A tryptophan on a late helix of FliS is the landmark of this binding site, which stretches across neighboring helices to a loop bearing a tyrosine. FliS, here from Bacillota, is a flagellar secretion chaperone, and its would-be partner is a 70-residue minibinder with three helices.

The target sequence: MAPNNAYAQYRENSVYTAAPEDLMLMLYNGLVKFLMQAQMSICDKRIEKAGECIIKAQDIISEFRYTLDRKYEISCQLDLLYDYMHRRLVEANIKKDEEIVKEILGHAKELRDTWENASKLAKQQQKKSADTQMAK

The starting binder: MTFEEMIKEVKELIEEVENAGLKSAFADQLSELAEKMKASDDEAEIERLIPRLLSGFQMVQIELHWFKRQ

Predicted starting complex, target first:
């Protein structure tokens, strides 16, 4: 599996660049995965693993922040949310506090689930045959 | 920032997506969400949906960003 640099590797290998929203969903799935692994690692007292997973989650959050277009005020509000998530994860990593990780994981799951459902419904309504050329 | 200002920026982003030639399922869903919120006279429901509107905005914005960089 390609856990780190997934964003960069997916871009490089993306001969099939038709659906950037799939890339975003992959990043959300990675964020949820690393936060779940961090929470479990804290509970299992695997402190080095927990720190690695928290840092990987923060890297994904940084990718979201990097792509914000600041001409929109909504982007400034989103940046505050992502900054909050980053700062909470710094605290979680220092204190090895799984309750903080659980908080951020909850936000990440809600976002991922909302987008996954919307994308699935939209693809089914919009086009079913157009996606048959895709390999995931 | 007010709800009306948010809706204005959503519409501006959707127009930008169309002008770029990007076919976006997320832009379609964001537009539908914005229209649902505009049609609602339940302020508590609108407030509850704002995080979804903001996250939808981000998804479309990032999608457009990557599309333009290809």
């Amino acid at each position: 599996m390609a856990p780190n640099n997934a964003y960069a590797q997916y871009r490089e290998n993306s001969v099939y660049t038709a659906a950037p929203e799939d890339l975003m969903l992959m990043l959300y799935n990675g964020l949820v995965k690393f936060l779940m692994q961090a929470q479990m690692s804290i509970c299992d007292k695997r402190i080095e693993k927990a720190g690695e997973c928290i840092i990987k989650a923060q890297d994904i959050i940084s990718e979201f922040r990097y792509t914000l277009d600041r001409k929109y005020e909504i982007s400034c509000q989103l940046d505050l949310l992502y900054d909050y998530m980053h700062r909470r994860l710094v605290e979680a990593n220092i204190k090895k506090d799984e309750e903080i990780v659980k908080e951020i994981l909850g936000h990440a799951k809600e976002l991922r689930d909302t987008w996954e459902n919307a994308s699935k419904l939209a693809k089914q309504q919009q086009k079913k045959s157009a996606d048959t050329q895709m390999a995931k | 920032m007010t709800f009306e200002e948010m809706i204005k920026e959503v519409k501006e982003l959707i127009e930008e997506v169309e002008n770029a030639g990007l076919k976006s399922a997320f832009a379609d869903q964001l537009s539908e969400l914005a229209e649902k919120m505009k049609a609602s006279d339940d302020e508590a429901e609108i407030e509850r949906l704002i995080p979804r509107l903001l996250s939808g905005f981000q998804m479309v914005q990032i999608e457009l960003h990557w599309f333009k960089r290809q």

Every structure and effect described here is predicted by a model, not measured, and real binding may differ. Each variant is built on the running best, initially the starting binder.

## Variant 1: p.Glu9Ile

Glu9, on the binder's first helix, rests against target Tyr72, Glu73 and Ile74 and hydrogen-bonds to the backbone of the latter two. The predicted effect of p.Glu9Ile is roughly neutral for binding, so the starting binder stays.

Isoleucine touches only Ile74, and its side chain cannot form hydrogen bonds. Nonpolar packing may make up for their loss.

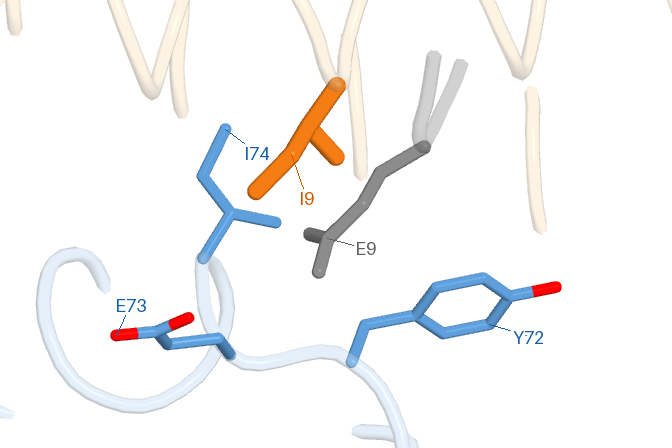
The p.Glu9Ile change beside target Tyr72, Glu73 and Ile74, with the old side chain gray, the new one orange and target residues blue. In every panel, a dashed line is a polar contact in that particular model; the discussion ignores those that don't recur across predictions.

## Variant 2: p.Glu9Lys and p.Arg69Ala

The same glutamate reverses its charge, while binder Arg69, which has no stable target contact, shrinks to alanine. This variant is predicted to lose affinity and is dropped.

Lys9 only grazes target Glu73 and Ile74, and Ala69 scarcely reaches target Arg11. Lysine can neither accept backbone hydrogen bonds nor pack like isoleucine, which may explain the loss, though either change could contribute.

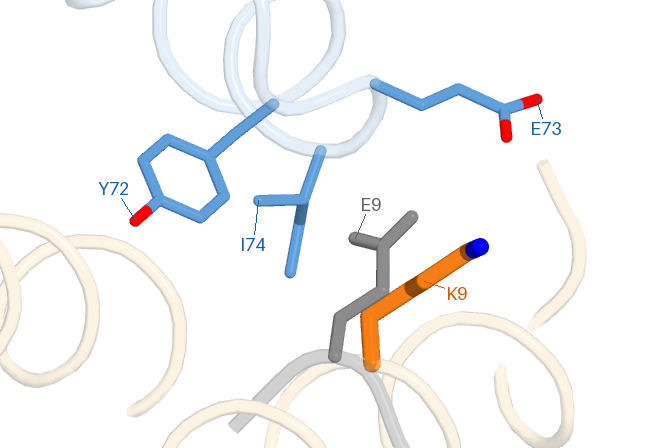
The p.Glu9Lys change near target Tyr72, Glu73 and Ile74.

## Variant 3: p.Phe57Ile and p.Gln61Arg

On the binder's third helix, Phe57 lies against target Tyr72 and Ile74, while Gln61 touches target Asp69 and hydrogen-bonds to Ser75. The form with p.Phe57Ile and p.Gln61Arg is expected to grip the target far less tightly, and is discarded.

The model cannot place this binder with confidence. Losing the ring or crowding a polar spot with arginine could each be responsible.

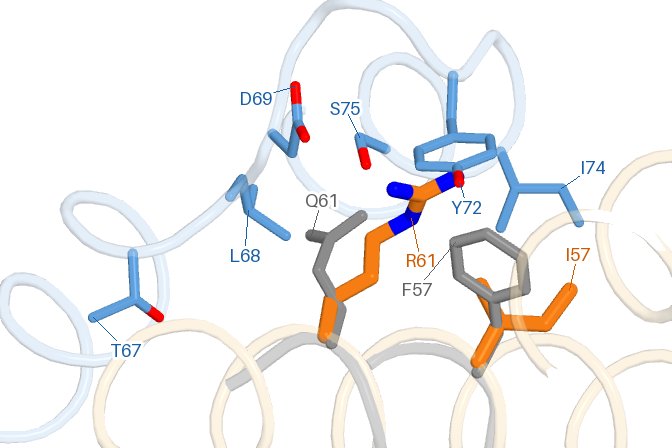
The p.Phe57Ile and p.Gln61Arg variant laid onto the earlier design's pose, with target Asp69, Tyr72, Ile74 and Ser75.

## Variant 4: p.Phe26Tyr and p.Gln29His

On the binder's second helix, Phe26 meets target Glu21, Ser119 and the landmark Trp115, and Gln29 meets target Ala118. Calculations indicate that p.Phe26Tyr with p.Gln29His is about neutral toward complex formation, so neither is kept.

Tyr26 hydrogen-bonds to Ser119 and reaches target Ala122 but leaves Trp115, while His29 adds target Leu121. The gains and losses seem to cancel.

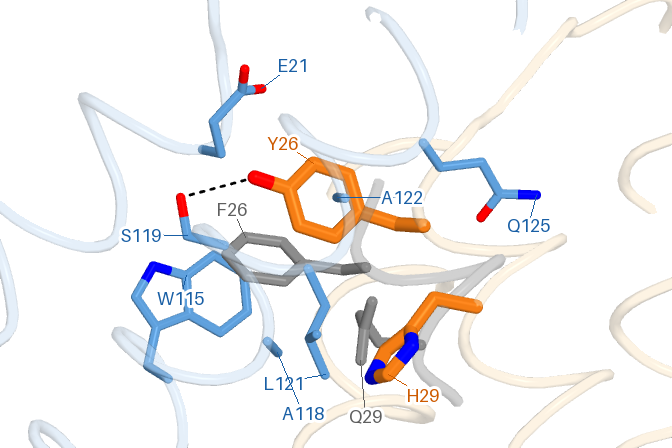
The p.Phe26Tyr and p.Gln29His changes among target Glu21, Trp115, Ala118, Ser119 and Leu121.

## Variant 5: p.Gly56Tyr

Gly56, in the binder's third helix, has no side chain and no lasting contact with FliS. After p.Gly56Tyr, predicted binding to the target improves, and this variant becomes the running best.

The new ring settles against target Ala118, whose small side chain plausibly leaves room for it. Replacing a flexible glycine may also steady the helix.

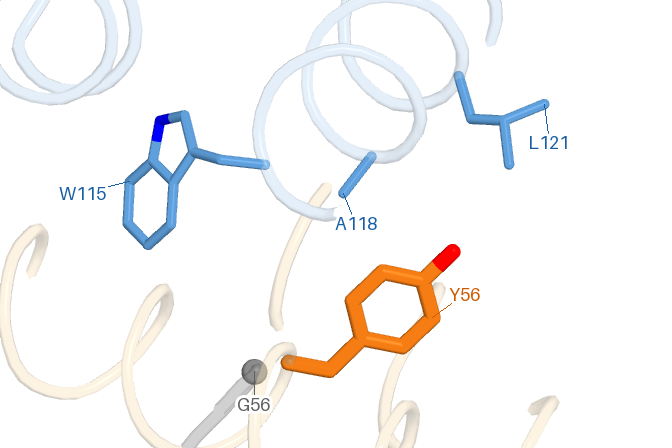
The p.Gly56Tyr change with target Trp115, Ala118 and Leu121.

## Variant 6: p.Gln29Ala and p.Arg69Lys

Binder Gln29 now leans on target Leu121, while binder Arg69 still lacks a regular partner. With p.Gln29Ala and p.Arg69Lys in place, the binder is predicted to fall far short of the running best, which stands.

No reliable pose emerges. Since the lysine is a conservative change away from the main contacts, trimming position 29 is the likelier cause, but the pair leaves that unproven.

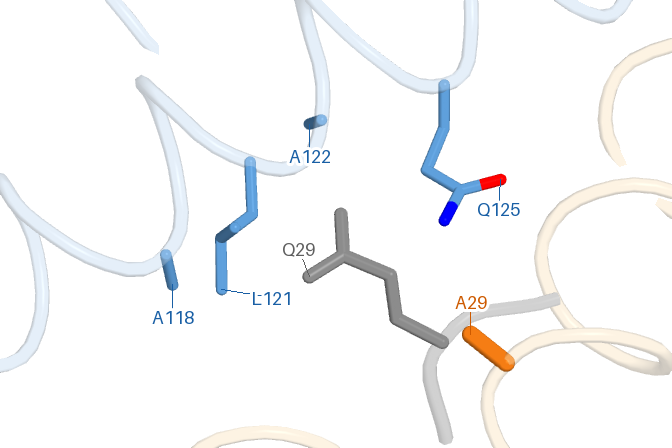
The p.Gln29Ala change, with the variant laid onto the earlier design's pose, near target Ala118, Leu121, Ala122 and Gln125.

## Variant 7: p.Met1His and p.Gln61His

Binder Met1 covers target Glu73 and Ile74, and binder Gln61 hydrogen-bonds to target Ser75 and the Asp69 backbone. The computed effect of histidine at both positions is strongly unfavorable for binding, and neither is kept.

Again the pose is uncertain. A rigid ring may be unable to reproduce glutamine's hydrogen bonds, although the lost methionine could matter too.

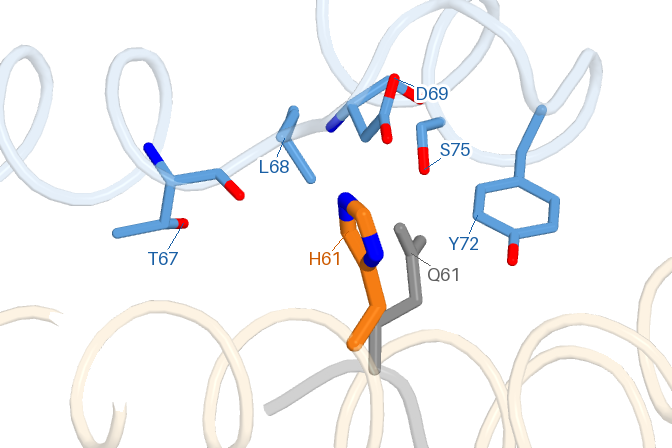
The p.Gln61His change beside target Leu68, Asp69, Tyr72 and Ser75.

## Variant 8: p.Trp66Glu

Near the end of the binder's third helix, Trp66 touches target Tyr7, Arg11 and Pro20. The p.Trp66Glu variant loses affinity in the model and is set aside.

This happens even though Glu66 hydrogen-bonds to Tyr7 and forms a salt bridge with Arg11. Elsewhere, binder Met59 and Ile62 lose touch with target Ala118 and Trp115, respectively, so the new polar pairings may come at the expense of central packing.

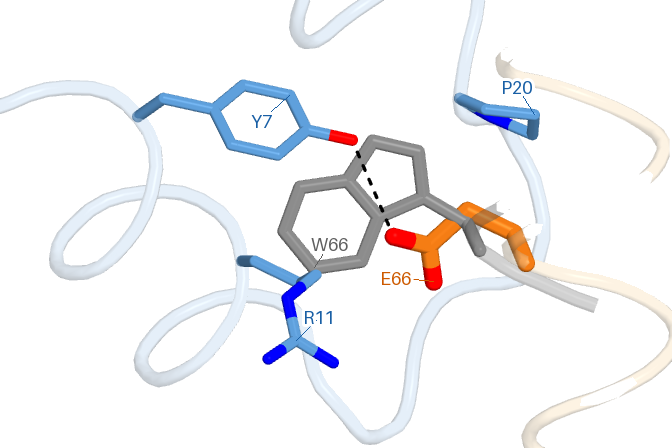
The p.Trp66Glu change with target Tyr7, Arg11 and Pro20.

## Variant 9: p.Phe26Gln and p.Ile62Phe

Binder Phe26 sits against target Glu21, Ala118, Ser119 and Ala122, and binder Ile62 against target Met24, Thr67 and Trp115. The form with p.Phe26Gln and p.Ile62Phe is predicted to grip more tightly, and both changes carry forward.

Gln26 retains only Glu21. Phe62 gives up Trp115 but keeps Met24 and Thr67 and extends to target Leu23 and Leu27. Fuller coverage of this hydrophobic patch is a plausible reason, though neither change is tested alone.

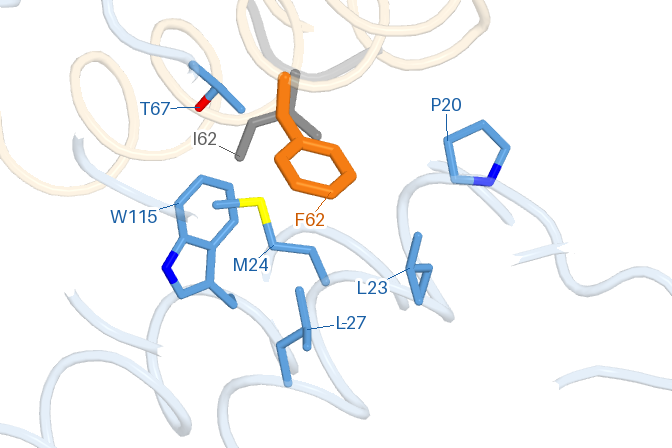
The p.Ile62Phe change among target Leu23, Met24, Leu27, Thr67 and Trp115.

## Variant 10: p.Phe57Val and p.Glu63Phe

Binder Phe57 spans target Tyr72 and Ile74, and the binder's Glu63 rests on target Pro20. Calculations indicate that p.Phe57Val with p.Glu63Phe strongly disfavors complex formation, so the running best holds.

Val57 reaches Ile74 but not Tyr72, and Phe63 finds no steady partner. The binder's first helix also loses some packing on Tyr72 and Ile74, suggesting that the ring at 57 helps organize this corner.

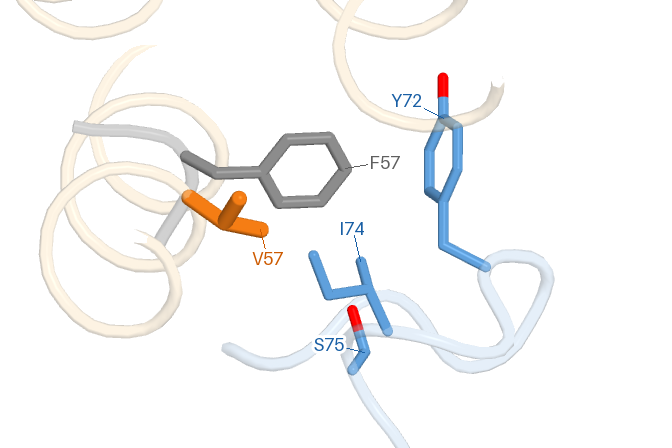
The p.Phe57Val change beside target Tyr72, Ile74 and Ser75.

## Variant 11: p.His65Ala and p.Trp66Arg

Binder His65 touches target Tyr66 and Thr67, while the binder's Trp66 now meets target Asn5, Tyr7 and Thr67. After p.His65Ala and p.Trp66Arg, predicted binding is reduced, and the pair is dropped.

Ala65 keeps only Thr67, and Arg66 lies against target Leu23. Either the reduced packing or a charge beside leucine might account for the decline.

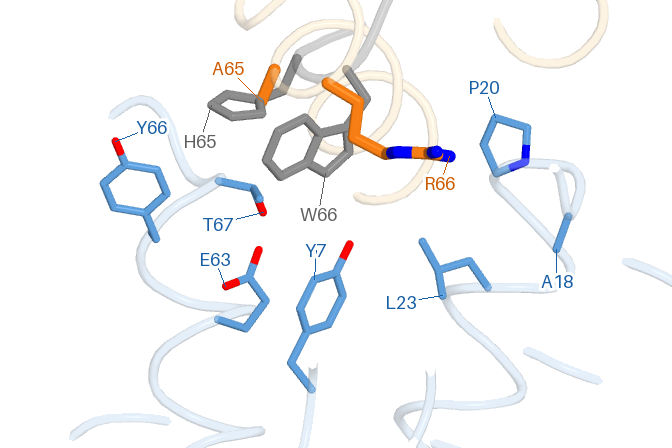
The p.His65Ala and p.Trp66Arg changes near target Tyr7, Leu23, Tyr66 and Thr67.

## Variant 12: p.Gln70Val

Gln70, the binder's terminal residue, makes no sustained contact with the target. With p.Gln70Val in place, the binder is predicted to underperform the running best, so glutamine stays.

Valine makes no sustained contact either, and the interface offers no explanation.

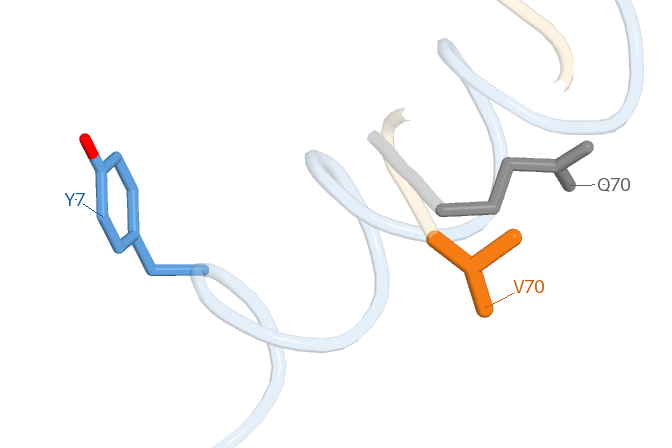
The p.Gln70Val change shown with target Tyr7.

## Variant 13: p.Gln29Trp and p.Ser55Leu

Binder Gln29 now contacts target Ala122 and Gln125, while binder Ser55 just brushes target Thr114 and Trp115. The expected effect of p.Gln29Trp with p.Ser55Leu is favorable for binding, making this the running best.

Trp29 spreads over target Glu21, Trp115, Ser119, Ala122 and Gln126, and Leu55 nestles against Thr114 and Trp115. Together they probably bury more of the target's tryptophan, though their shares of the gain cannot be separated.

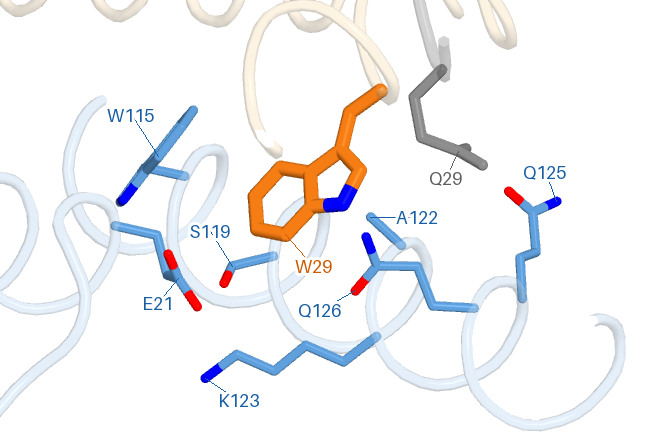
The p.Gln29Trp change among target Glu21, Trp115, Ser119, Ala122 and Gln126.

## Variant 14: p.Trp66Asn

In the running best, binder Trp66 lies against target Tyr7, Tyr66 and Thr67. The p.Trp66Asn variant roughly keeps its predicted affinity, but is not adopted.

Asn66 has no consistent target contact, so the large ring appears dispensable here. That fits the way its partners shift from one design to the next.

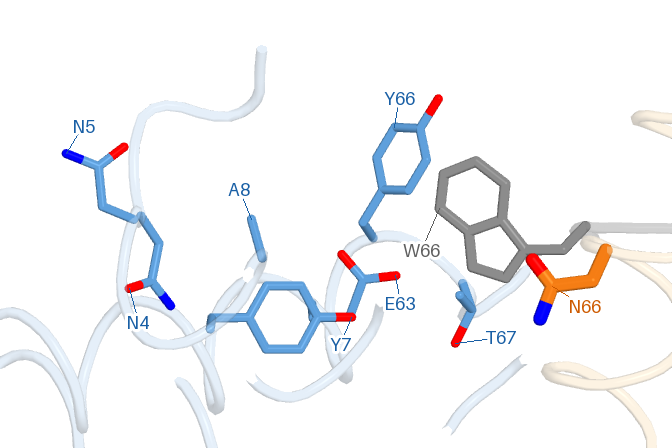
The p.Trp66Asn change near target Tyr7, Tyr66 and Thr67.

## Variant 15: p.Leu13Trp and p.Trp66Tyr

Binder Leu13 presses against target Tyr72 and hydrogen-bonds to it through its own backbone, while Trp66 has the partners just described. The form with p.Leu13Trp and p.Trp66Tyr is modelled to grip far less tightly, and is discarded.

Trp13 still touches Tyr72 but loses the hydrogen bond, and the binder's new Tyr66 hydrogen-bonds to target Glu63. Because position 66 tolerates asparagine, excess bulk at 13 is the stronger suspect, though not a proven one.

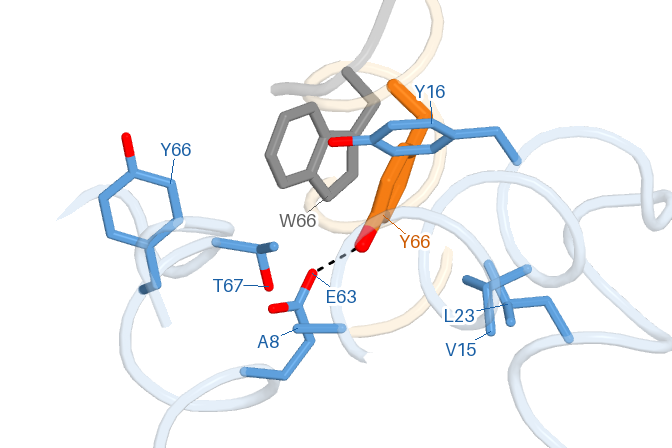
The p.Trp66Tyr change with the target's Leu23, Glu63, Tyr66 and Thr67.

## Variant 16: p.Met1Tyr and p.Glu63Tyr

Binder Met1 contacts target Glu73 and Ile74, and binder Glu63 contacts target Pro20. Calculations indicate that tyrosine at both positions strongly disfavors complex formation, so neither carries forward.

Tyr1 holds only Glu73, and Tyr63 has no stable partner. Both rings surrender contacts that slimmer side chains make, so either may fit poorly.

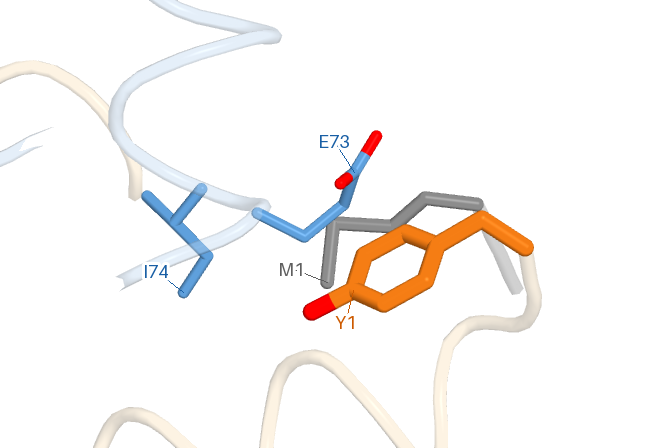
The p.Met1Tyr change beside target Glu73 and Ile74, with the old binder laid onto the new pose.

## Variant 17: p.Met59Ala

Binder Met59 sits centrally, against target Pro20, Glu21, Met24 and Trp115. After p.Met59Ala, predicted binding improves greatly, and the variant becomes the running best.

Alanine still touches Met24 and Trp115. Binder Gln26 now reaches Trp115 and moves its hydrogen bond to the Glu21 backbone, while binder Gln58 trades packing on Met24 for a hydrogen bond to target Tyr28. Methionine may have been acting as a wedge, keeping its neighbors from settling.

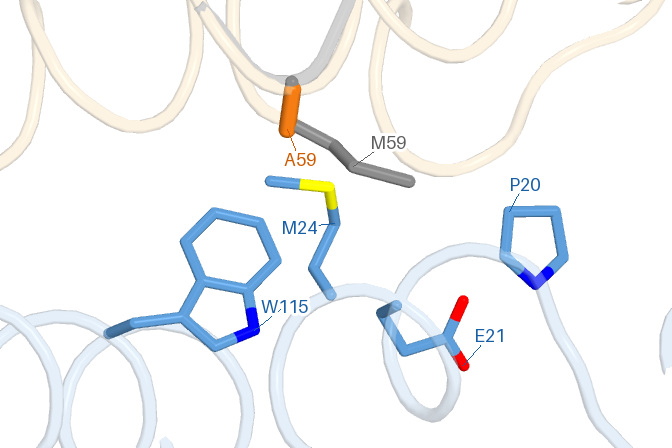
The p.Met59Ala change among target Pro20, Glu21, Met24 and Trp115.

## Variant 18: p.Glu9Tyr

Binder Glu9 still lies along target Tyr72, Glu73 and Ile74, with its hydrogen bonds to the target backbone intact. With p.Glu9Tyr in place, the binder underperforms the running best in the model, and glutamate stays.

Tyrosine touches the same residues without those bonds, and binder Glu12 and Leu13 lose, respectively, packing and a hydrogen bond with Tyr72. Since isoleucine is tolerated earlier without the bonds, the ring's bulk may be disturbing its neighbors.

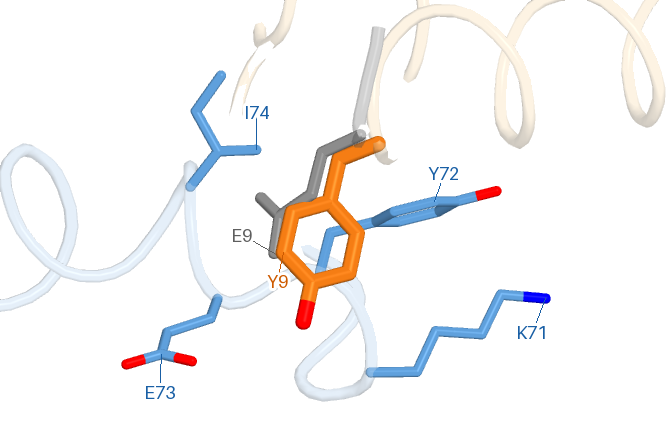
The p.Glu9Tyr change beside target Lys71, Tyr72, Glu73 and Ile74.

## Variant 19: p.Glu16Gln

Binder Glu16 forms a salt bridge with target Lys71 and a hydrogen bond with Tyr72, but sits near the like-charged Asp69. The predicted effect of p.Glu16Gln is about neutral for binding, and it is not kept.

Glutamine preserves the Tyr72 bond. Removing the charge ends both an attraction and a repulsion, which probably offset each other.

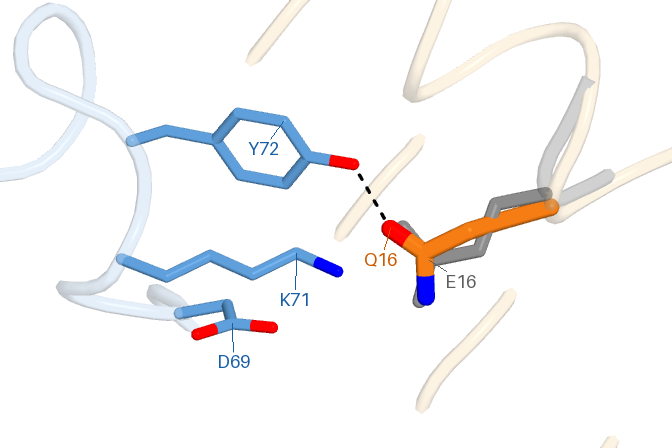
The p.Glu16Gln change with target Asp69, Lys71 and Tyr72.

## What FliS wants from a binder

The best design overall is variant 17, which carries p.Phe26Gln, p.Gln29Trp, p.Ser55Leu, p.Gly56Tyr, p.Met59Ala and p.Ile62Phe. It is predicted to bind far better than the starting binder, with a confidently modelled interface.

Its sequence: MTFEEMIKEVKELIEEVENAGLKSAQADWLSELAEKMKASDDEAEIERLIPRLLLYFQAVQFELHWFKRQ

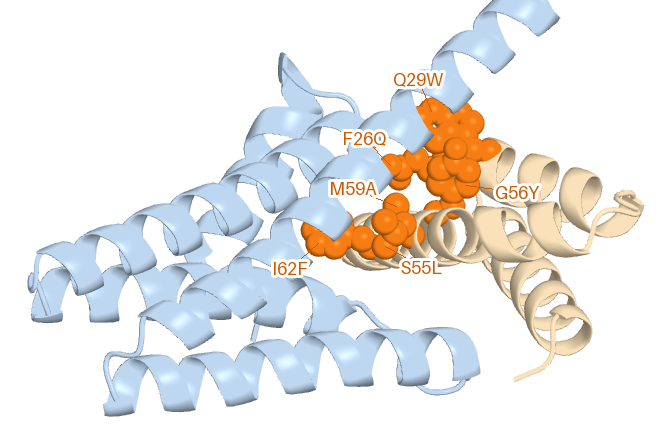
The whole final complex, with the target pale blue, the binder pale orange and side chains that differ from the start as orange spheres.

Around target Trp115, the predictions favor large hydrophobic side chains surrounding a small one. Tyrosine at binder position 56 and alanine at 59 each help as single changes. Trp29 with Leu55 helps as a pair, as does Gln26 with Phe62, whose ring covers target Met24 and Leu27. Nearby, binder Gln58 supplies hydrogen bonds to target Tyr28 and Tyr82.

Around target Tyr72 and Ile74, the predictions favor keeping the binder's nonpolar Met1, Leu13 and Phe57 and its hydrogen-bonding Gln61, although all that evidence comes from paired changes. Binder position 9 accepts glutamate or isoleucine, and position 16 glutamate or glutamine.

The predictions argue against methionine at binder position 59, tyrosine at 9, glutamate at 66 and, for unclear reasons, valine at 70. Less certainly, they disfavor lysine at 9, alanine at 29, arginine at 66 and aromatic rings at 63. Added bulk appears to pay where it covers the hydrophobic surface around target Trp115 and Met24, provided the center has room to close.